# Fitting a nanobody to an ester cyclase

A leucine on a short helix of the target, an ester cyclase from a Gammaproteobacteria bacterium, meets three residues of our starting nanobody at once: two touch it, and a third hydrogen bonds to its backbone. The structures and outcomes here all come from computer prediction, with no binding tested at the bench.

Target: MYKSARPSLCRALLAAAWMLGMTATASAAEHRLEIARSYFEALHAGQWDRVRALTGPAFRFSDPTAEGHETVITRADDLETFLDYMQANRPDGDAEALVEDGFASGRHVTLLVRYRGRLDGEALGTEGGPRGFDVPGVTILTVVDGKVVHHLDYVDYETLQRQLSDPAAGSDPVP

Starting nanobody: EVQLVESGGGVVQPGGSLRLSCVASRIPFSILILAWYRQTPGNQRDWLATILILGDTNYADSVKGRFTVSRDNAKNTVYLQMNSLRPEDTALYYCRDQFTKYWGQGTLVTVSS

Predicted starting complex, target first:
Amino acid sequence: MYKSARPSLCRALLAAAWMLGMTATASAAEHRLEIARSYFEALHAGQWDRVRALTGPAFRFSDPTAEGHETVITRADDLETFLDYMQANRPDGDAEALVEDGFASGRHVTLLVRYRGRLDGEALGTEGGPRGFDVPGVTILTVVDGKVVHHLDYVDYETLQRQLSDPAAGSDPVP
Amino acid sequence: EVQLVESGGGVVQPGGSLRLSCVASRIPFSILILAWYRQTPGNQRDWLATILILGDTNYADSVKGRFTVSRDNAKNTVYLQMNSLRPEDTALYYCRDQFTKYWGQGTLVTVSS
Repeated sequence: MYKSARPSLCRALLAAAWMLGMTATASAAEHRLEIARSYFEALHAGQWDRVRALTGPAFRFSDPTAEGHETVITRADDLETFLDYMQANRPDGDAEALVEDGFASGRHVTLLVRYRGRLDGEALGTEGGPRGFDVPGVTILTVVDGKVVHHLDYVDYETLQRQLSDPAAGSDPVP
Repeated sequence: EVQLVESGGGVVQPGGSLRLSCVASRIPFSILILAWYRQTPGNQRDWLATILILGDTNYADSVKGRFTVSRDNAKNTVYLQMNSLRPEDTALYYCRDQFTKYWGQGTLVTVSS
């Protein structure tokens, strides 16, 4: 007694192979996204040891949107220099950094983020009560071997300064 | 935390000039909204001037036109240039990081004949 090959069995094997390949690819991209999100959240929560555990050798930071501004760092060539910057510039008060969306493309993870908080208006040399800020940003993280090795920021500093200078501007979120 | 150290205070005659410095001792020095205040004995600290994130400045009416705030990020330093000094400018001068709310220790300016 012999068995003949059926077309439906060949199609089932090809479909299974295609689905396994897609699942593996999605799993790797999802893993890099989770590493990137965990790094961002730990960094902005001041969990420095957790940040160190999520970063790899030759870590670098850069922010091309800070170029030409005297008040902002444009790069750090190692993690501890970057963490010193982050610690030195944590706001005293109500401030947060949020991940609103994200996606992975190869070893690069793009996070669509939002920075929001409040500062006292008198502290800015303006009349009235608190000045709110609510600005979008983009963070691009390079993830290699499950570790962040490059952190690239794009921040709308012009809108941030405008919101802090003008009470009416600070209440309107930027799309 | 940022540690701020003021310097450049001293004794000066009326009509004279003085430049104060505020040096941030932690690196990097960035994303600071920094202000100058002054205080006479028995009084609250009076706001004088603020330099904002991108370098825009605001001044109290009492010093506008006489005082200028500037910064030099290469030296982690913010300056207060004080011109046309008057006896009522005699005070202890402070810098403050308006984002972290951290104060410097103060530097004394005396304007007397």

Numbering runs sequentially along each chain, with no antibody scheme. The leucine is the target's L124. Every change is made to the nanobody, and each step is compared with the incumbent, the best design so far.

## The binding loops and target residues Q161 and N89

Step 1 is L52R, in CDR2, and predicted affinity falls. The leucine rests against the target's Q161, whereas the arginine variant has no reliable pose. A long, charged side chain may suit this spot poorly.

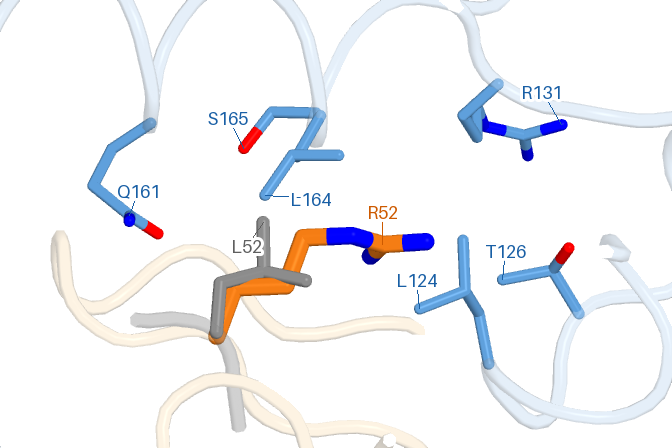
L52R near target L124, Q161 and L164, with the old side chain gray, the new one orange and the target's residues blue. The close-ups each come from a single predicted structure, whose polar contacts are dashed; a bond that most other predictions lack is treated as absent in the text.

Step 2 makes F99W in CDR3, and predicted affinity rises. The phenylalanine lies against target P91 and L119 and pairs its backbone with D92. Tryptophan keeps all of that, reaches target F133 and hydrogen bonds to the backbone of N89. Its larger ring probably fills this nonpolar patch better while supplying an NH donor that phenylalanine lacks. W99 is carried forward.

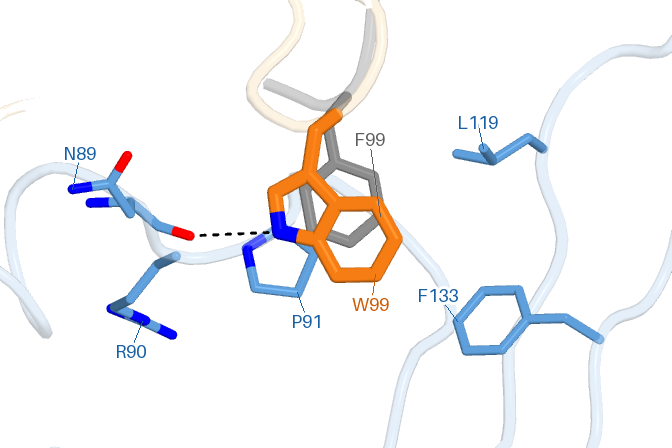
F99W beside target N89, P91, L119 and F133.

With F29S+S30P+Q98N, step 3 lifts predicted affinity. In CDR1, F29's contacts with target A88 and N89 give way to a serine hydrogen bond to N89. Position 30 trades its backbone bond to N89 for proline packing against target V72, Y85 and N89, which may also stiffen the loop. In CDR3, N98 holds the backbone of target A123 just as glutamine does. All three changes stay, though none can be credited alone.

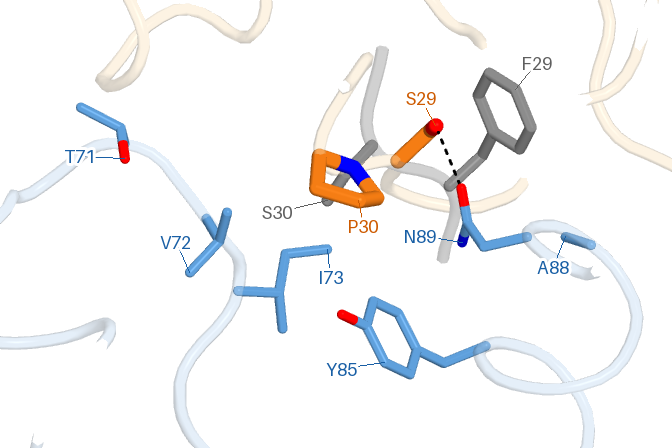
S30P and F29S near target V72, Y85, A88 and N89.

Step 4 tries I53V+R96S+T100A, and predicted affinity drops. CDR2 position 53 moves from target T71 to Y157. In CDR3, position 96 has no steady contact either way, and alanine, like threonine, touches target N89. The nanobody's P30 leaves N89, but the contacts single out no cause.

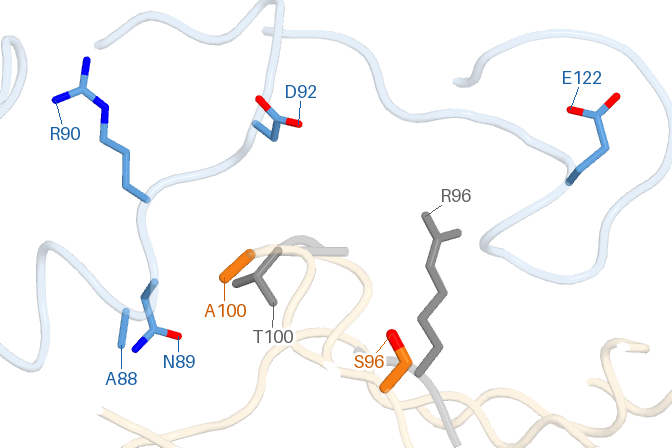
T100A and R96S near target N89, D92 and E122.

## CDR2 and the surface around L124

Predicted affinity falls with L52M in step 5. Leucine now touches target Q161, L164 and S165; methionine exchanges S165 for L124. Nearby, the nanobody's T50 loses L124 and its D56 loses a hydrogen bond to S165. With arginine also faring poorly, this position seems to prefer a compact side chain to a long, flexible one.

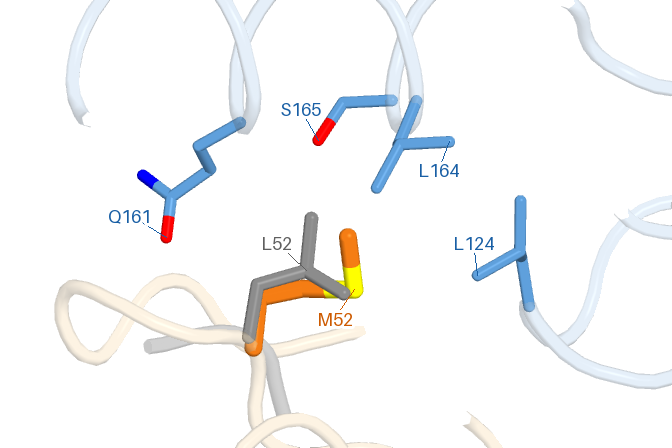
L52M among target L124, Q161, L164 and S165.

Step 6 is T50I, at the edge of CDR2, and predicted affinity falls sharply. Both residues touch target L124, but the nanobody's I33 loses its contact there. Crowding is plausible, although the contacts hardly explain so large a drop.

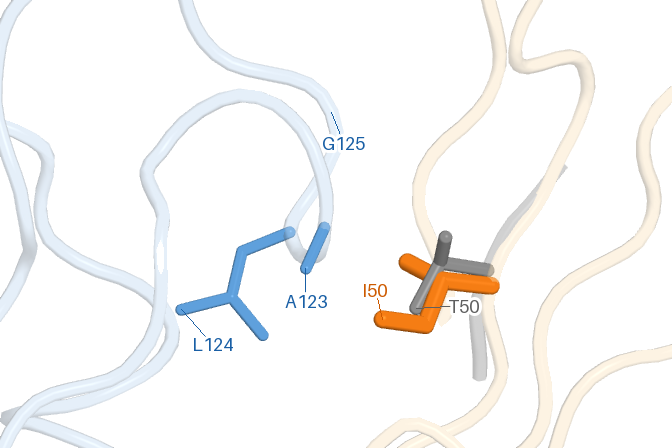
T50I beside target A123, L124 and G125.

S29A+I53L, step 7, lowers predicted affinity. Alanine touches target Y85 but has no hydroxyl to keep the bond to N89. Position 53 leaves target T71 for Y157 and a backbone bond to Q161, while its neighbor L54 loses Y157. Either change could be responsible.

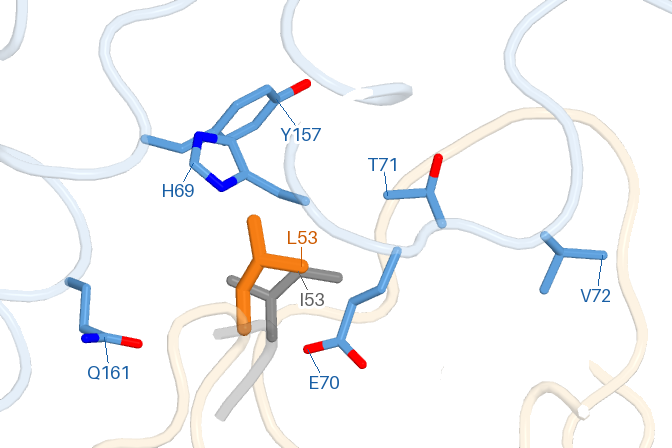
I53L near target T71, Y157 and Q161.

In step 8, T50M brings predicted affinity down. Methionine touches target L124 as threonine does, and the nanobody's P30 slips off target N89. Since isoleucine also loses ground, threonine's small size or its hydroxyl may matter more than extra nonpolar surface.

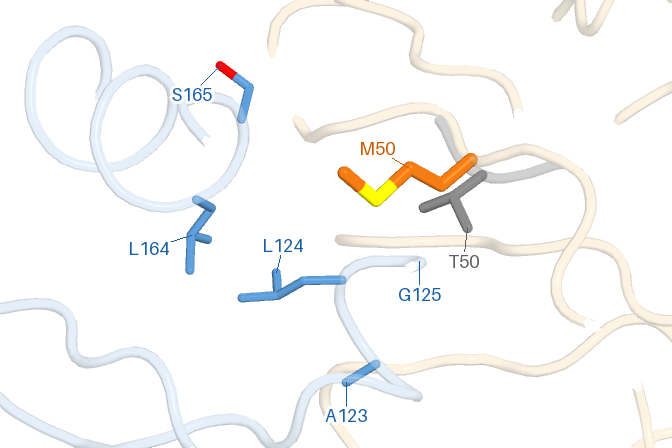
T50M near target A123, L124 and L164.

Step 9 pairs D56L+R96D, and predicted affinity plunges. In CDR2, leucine removes a side chain that hydrogen bonds to target Q161 and S165. Position 96 reverses its charge, possibly an unwelcome move near the target's acidic E122. No dependable pose emerges to test either explanation.

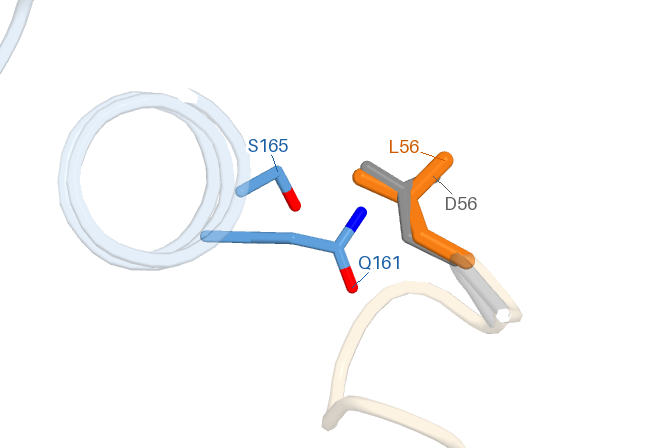
D56L beside target Q161 and S165, with the variant laid onto the earlier design's pose.

## CDR1 and its neighbors around Y85

Step 10 combines I27Q+I53F+W99E, and predicted affinity falls steeply. In the incumbent, I27 touches target A88, I53 touches T71, and W99 covers P91, L119 and F133. The variant cannot be placed with confidence. Putting a charge on W99's nonpolar patch is a likely cost, but the other changes may contribute.

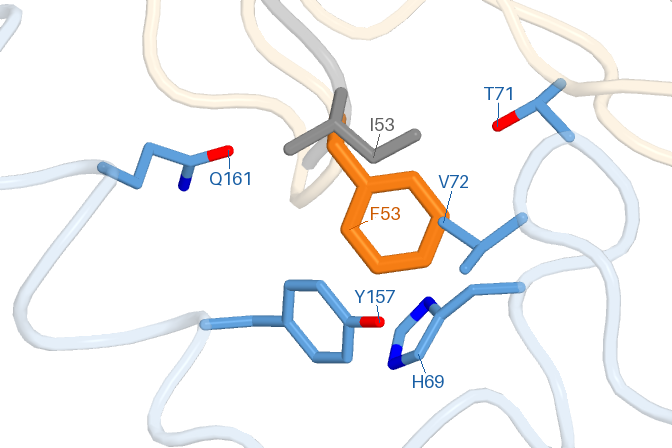
I53F near target T71, Y157 and Q161.

For S29N in step 11, predicted affinity takes a large fall. Serine's bond to target N89 disappears, and asparagine instead bonds to the backbone of E70 and touches T71. The nanobody's P30 also loses N89. The larger side chain seems to draw CDR1 into a less favorable arrangement.

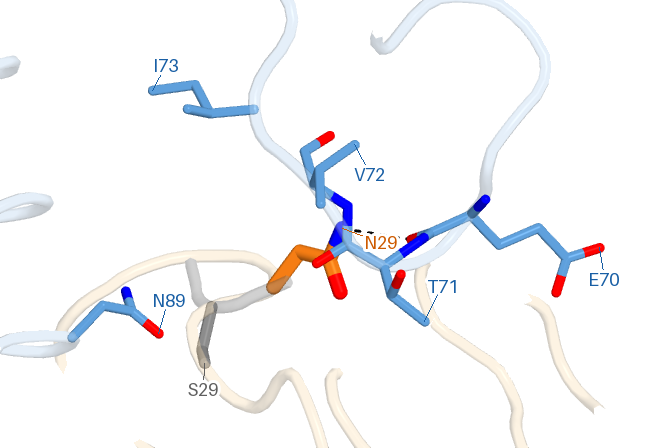
S29N near target E70, T71 and N89.

Step 12 introduces P28I+D56Y, and predicted affinity climbs. Proline at CDR1 position 28 touches only target I73, whereas isoleucine nestles among F61, T74, R75, A76 and Y85, a plausible home for a branched hydrocarbon. Tyrosine at 56 gives up aspartate's side-chain bonds, but keeps the backbone bond to target Q161 and lies against Q161 and S165.

The nanobody's S29 shifts to target T74 and Y85, and both it and P30 let go of N89, so those contacts appear dispensable. The pair is carried forward with shared credit.

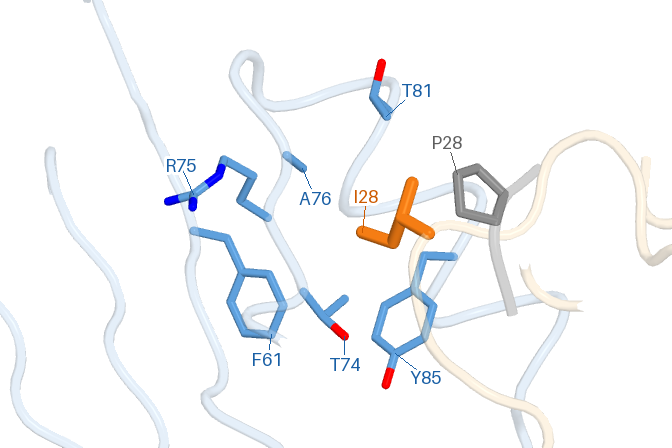
P28I among target F61, T74, R75, A76 and Y85, with the old binder laid onto the new pose.

Step 13, L32I+Y102F, leaves predicted affinity about level. CDR1 position 32 trades target Y157 for L160, one nonpolar contact for another, and CDR3 position 102 only grazes target A88 with or without its hydroxyl. The incumbent stays.

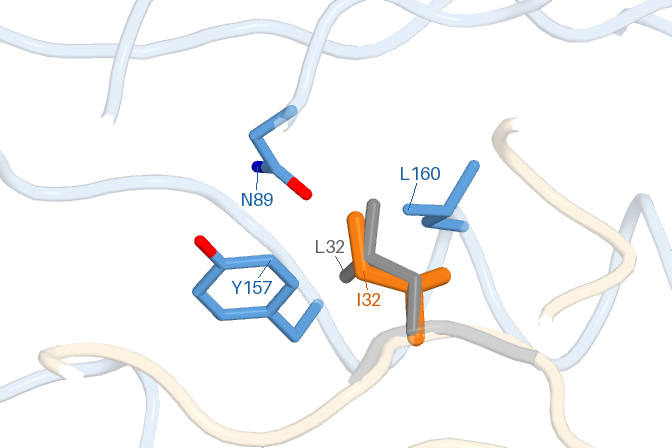
L32I near target Y157 and L160.

Predicted affinity barely moves with I28L in step 14. Leucine keeps target R75, A76 and Y85 but misses F61 and T74. The site appears to accept either branching pattern, and the incumbent retains I28.

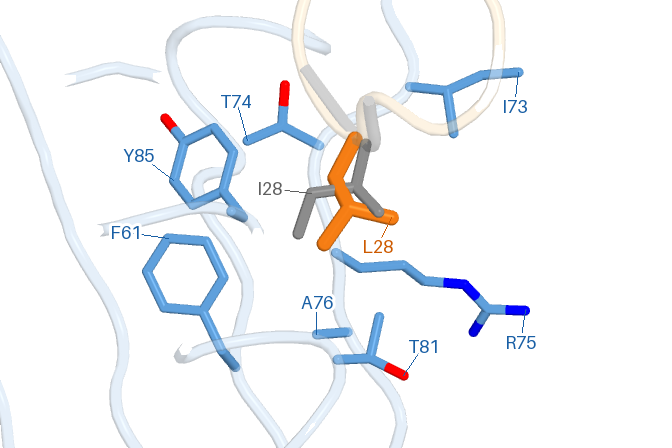
I28L among target F61, T74, R75, A76 and Y85.

Step 15 makes I28W+T50Y+G55T, and predicted affinity falls a long way. The pose shifts, with tryptophan touching only target I73 and Y85. Y50 still meets target L124, and CDR2 position 55 keeps its backbone bond to Q161. Added bulk probably disturbs the fit, though no single change can be blamed.

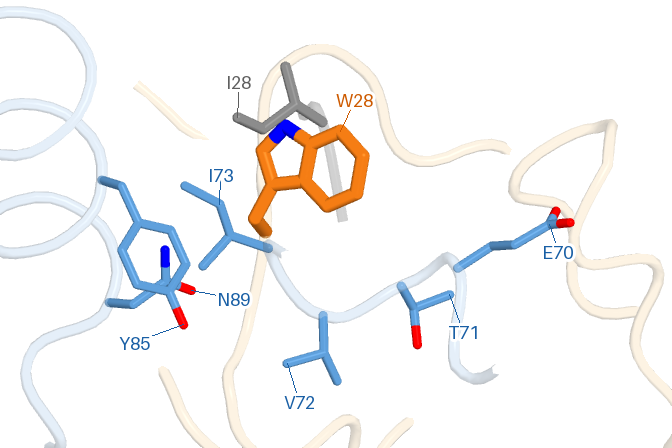
I28W near target I73 and Y85, with the old binder laid onto the new pose.

With P30S+W99Y in step 16, predicted affinity drops heavily, and no trustworthy pose remains. The incumbent's P30 only brushes target T74, but may shape CDR1. Tyrosine is unlikely to reproduce both W99's reach to target F133 and its bond to the backbone of N89. Either loss could matter.

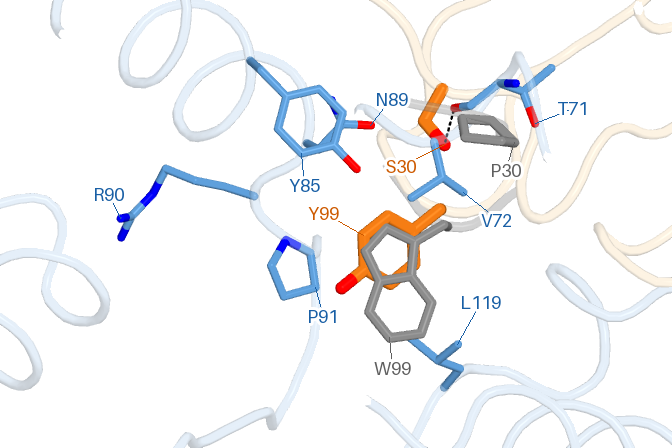
W99Y and P30S near target Y85, N89, P91 and L119.

## The whole interface

The best design is the one from step 12, carrying P28I+F29S+S30P+D56Y+Q98N+F99W. Its predicted affinity is far above the starting nanobody's, and its modelled interface is moderately confident.

Final nanobody: EVQLVESGGGVVQPGGSLRLSCVASRIISPILILAWYRQTPGNQRDWLATILILGYTNYADSVKGRFTVSRDNAKNTVYLQMNSLRPEDTALYYCRDNWTKYWGQGTLVTVSS

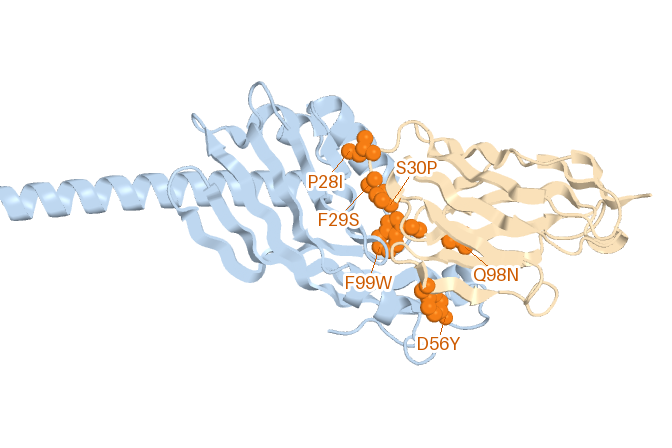
The final complex, with the target pale blue, the nanobody pale orange and side chains that differ from the start as orange spheres.

The predictions favor tryptophan at nanobody position 99, covering target P91, L119 and F133 while bonding to the backbones of N89 and D92. At 28 they favor isoleucine or leucine against target R75, A76 and Y85, followed by a small serine and a proline, though proline is never tested alone.

In CDR2, they favor small, polar T50 against target L124 and compact L52 between L124 and Q161. The backbone of nanobody residues 54 to 56 holds Q161, with Y56 lying alongside. The modelled CDR3 adds a bond from N98 to target A123 and salt bridges from R96 and K101 to target E122 and D120.

The predictions argue against larger nonpolar residues at 50, long side chains at 52 and asparagine at 29. Less certainly, because those changes come in groups, they also discourage tryptophan at 28, an acid at 96, and glutamate or tyrosine at 99.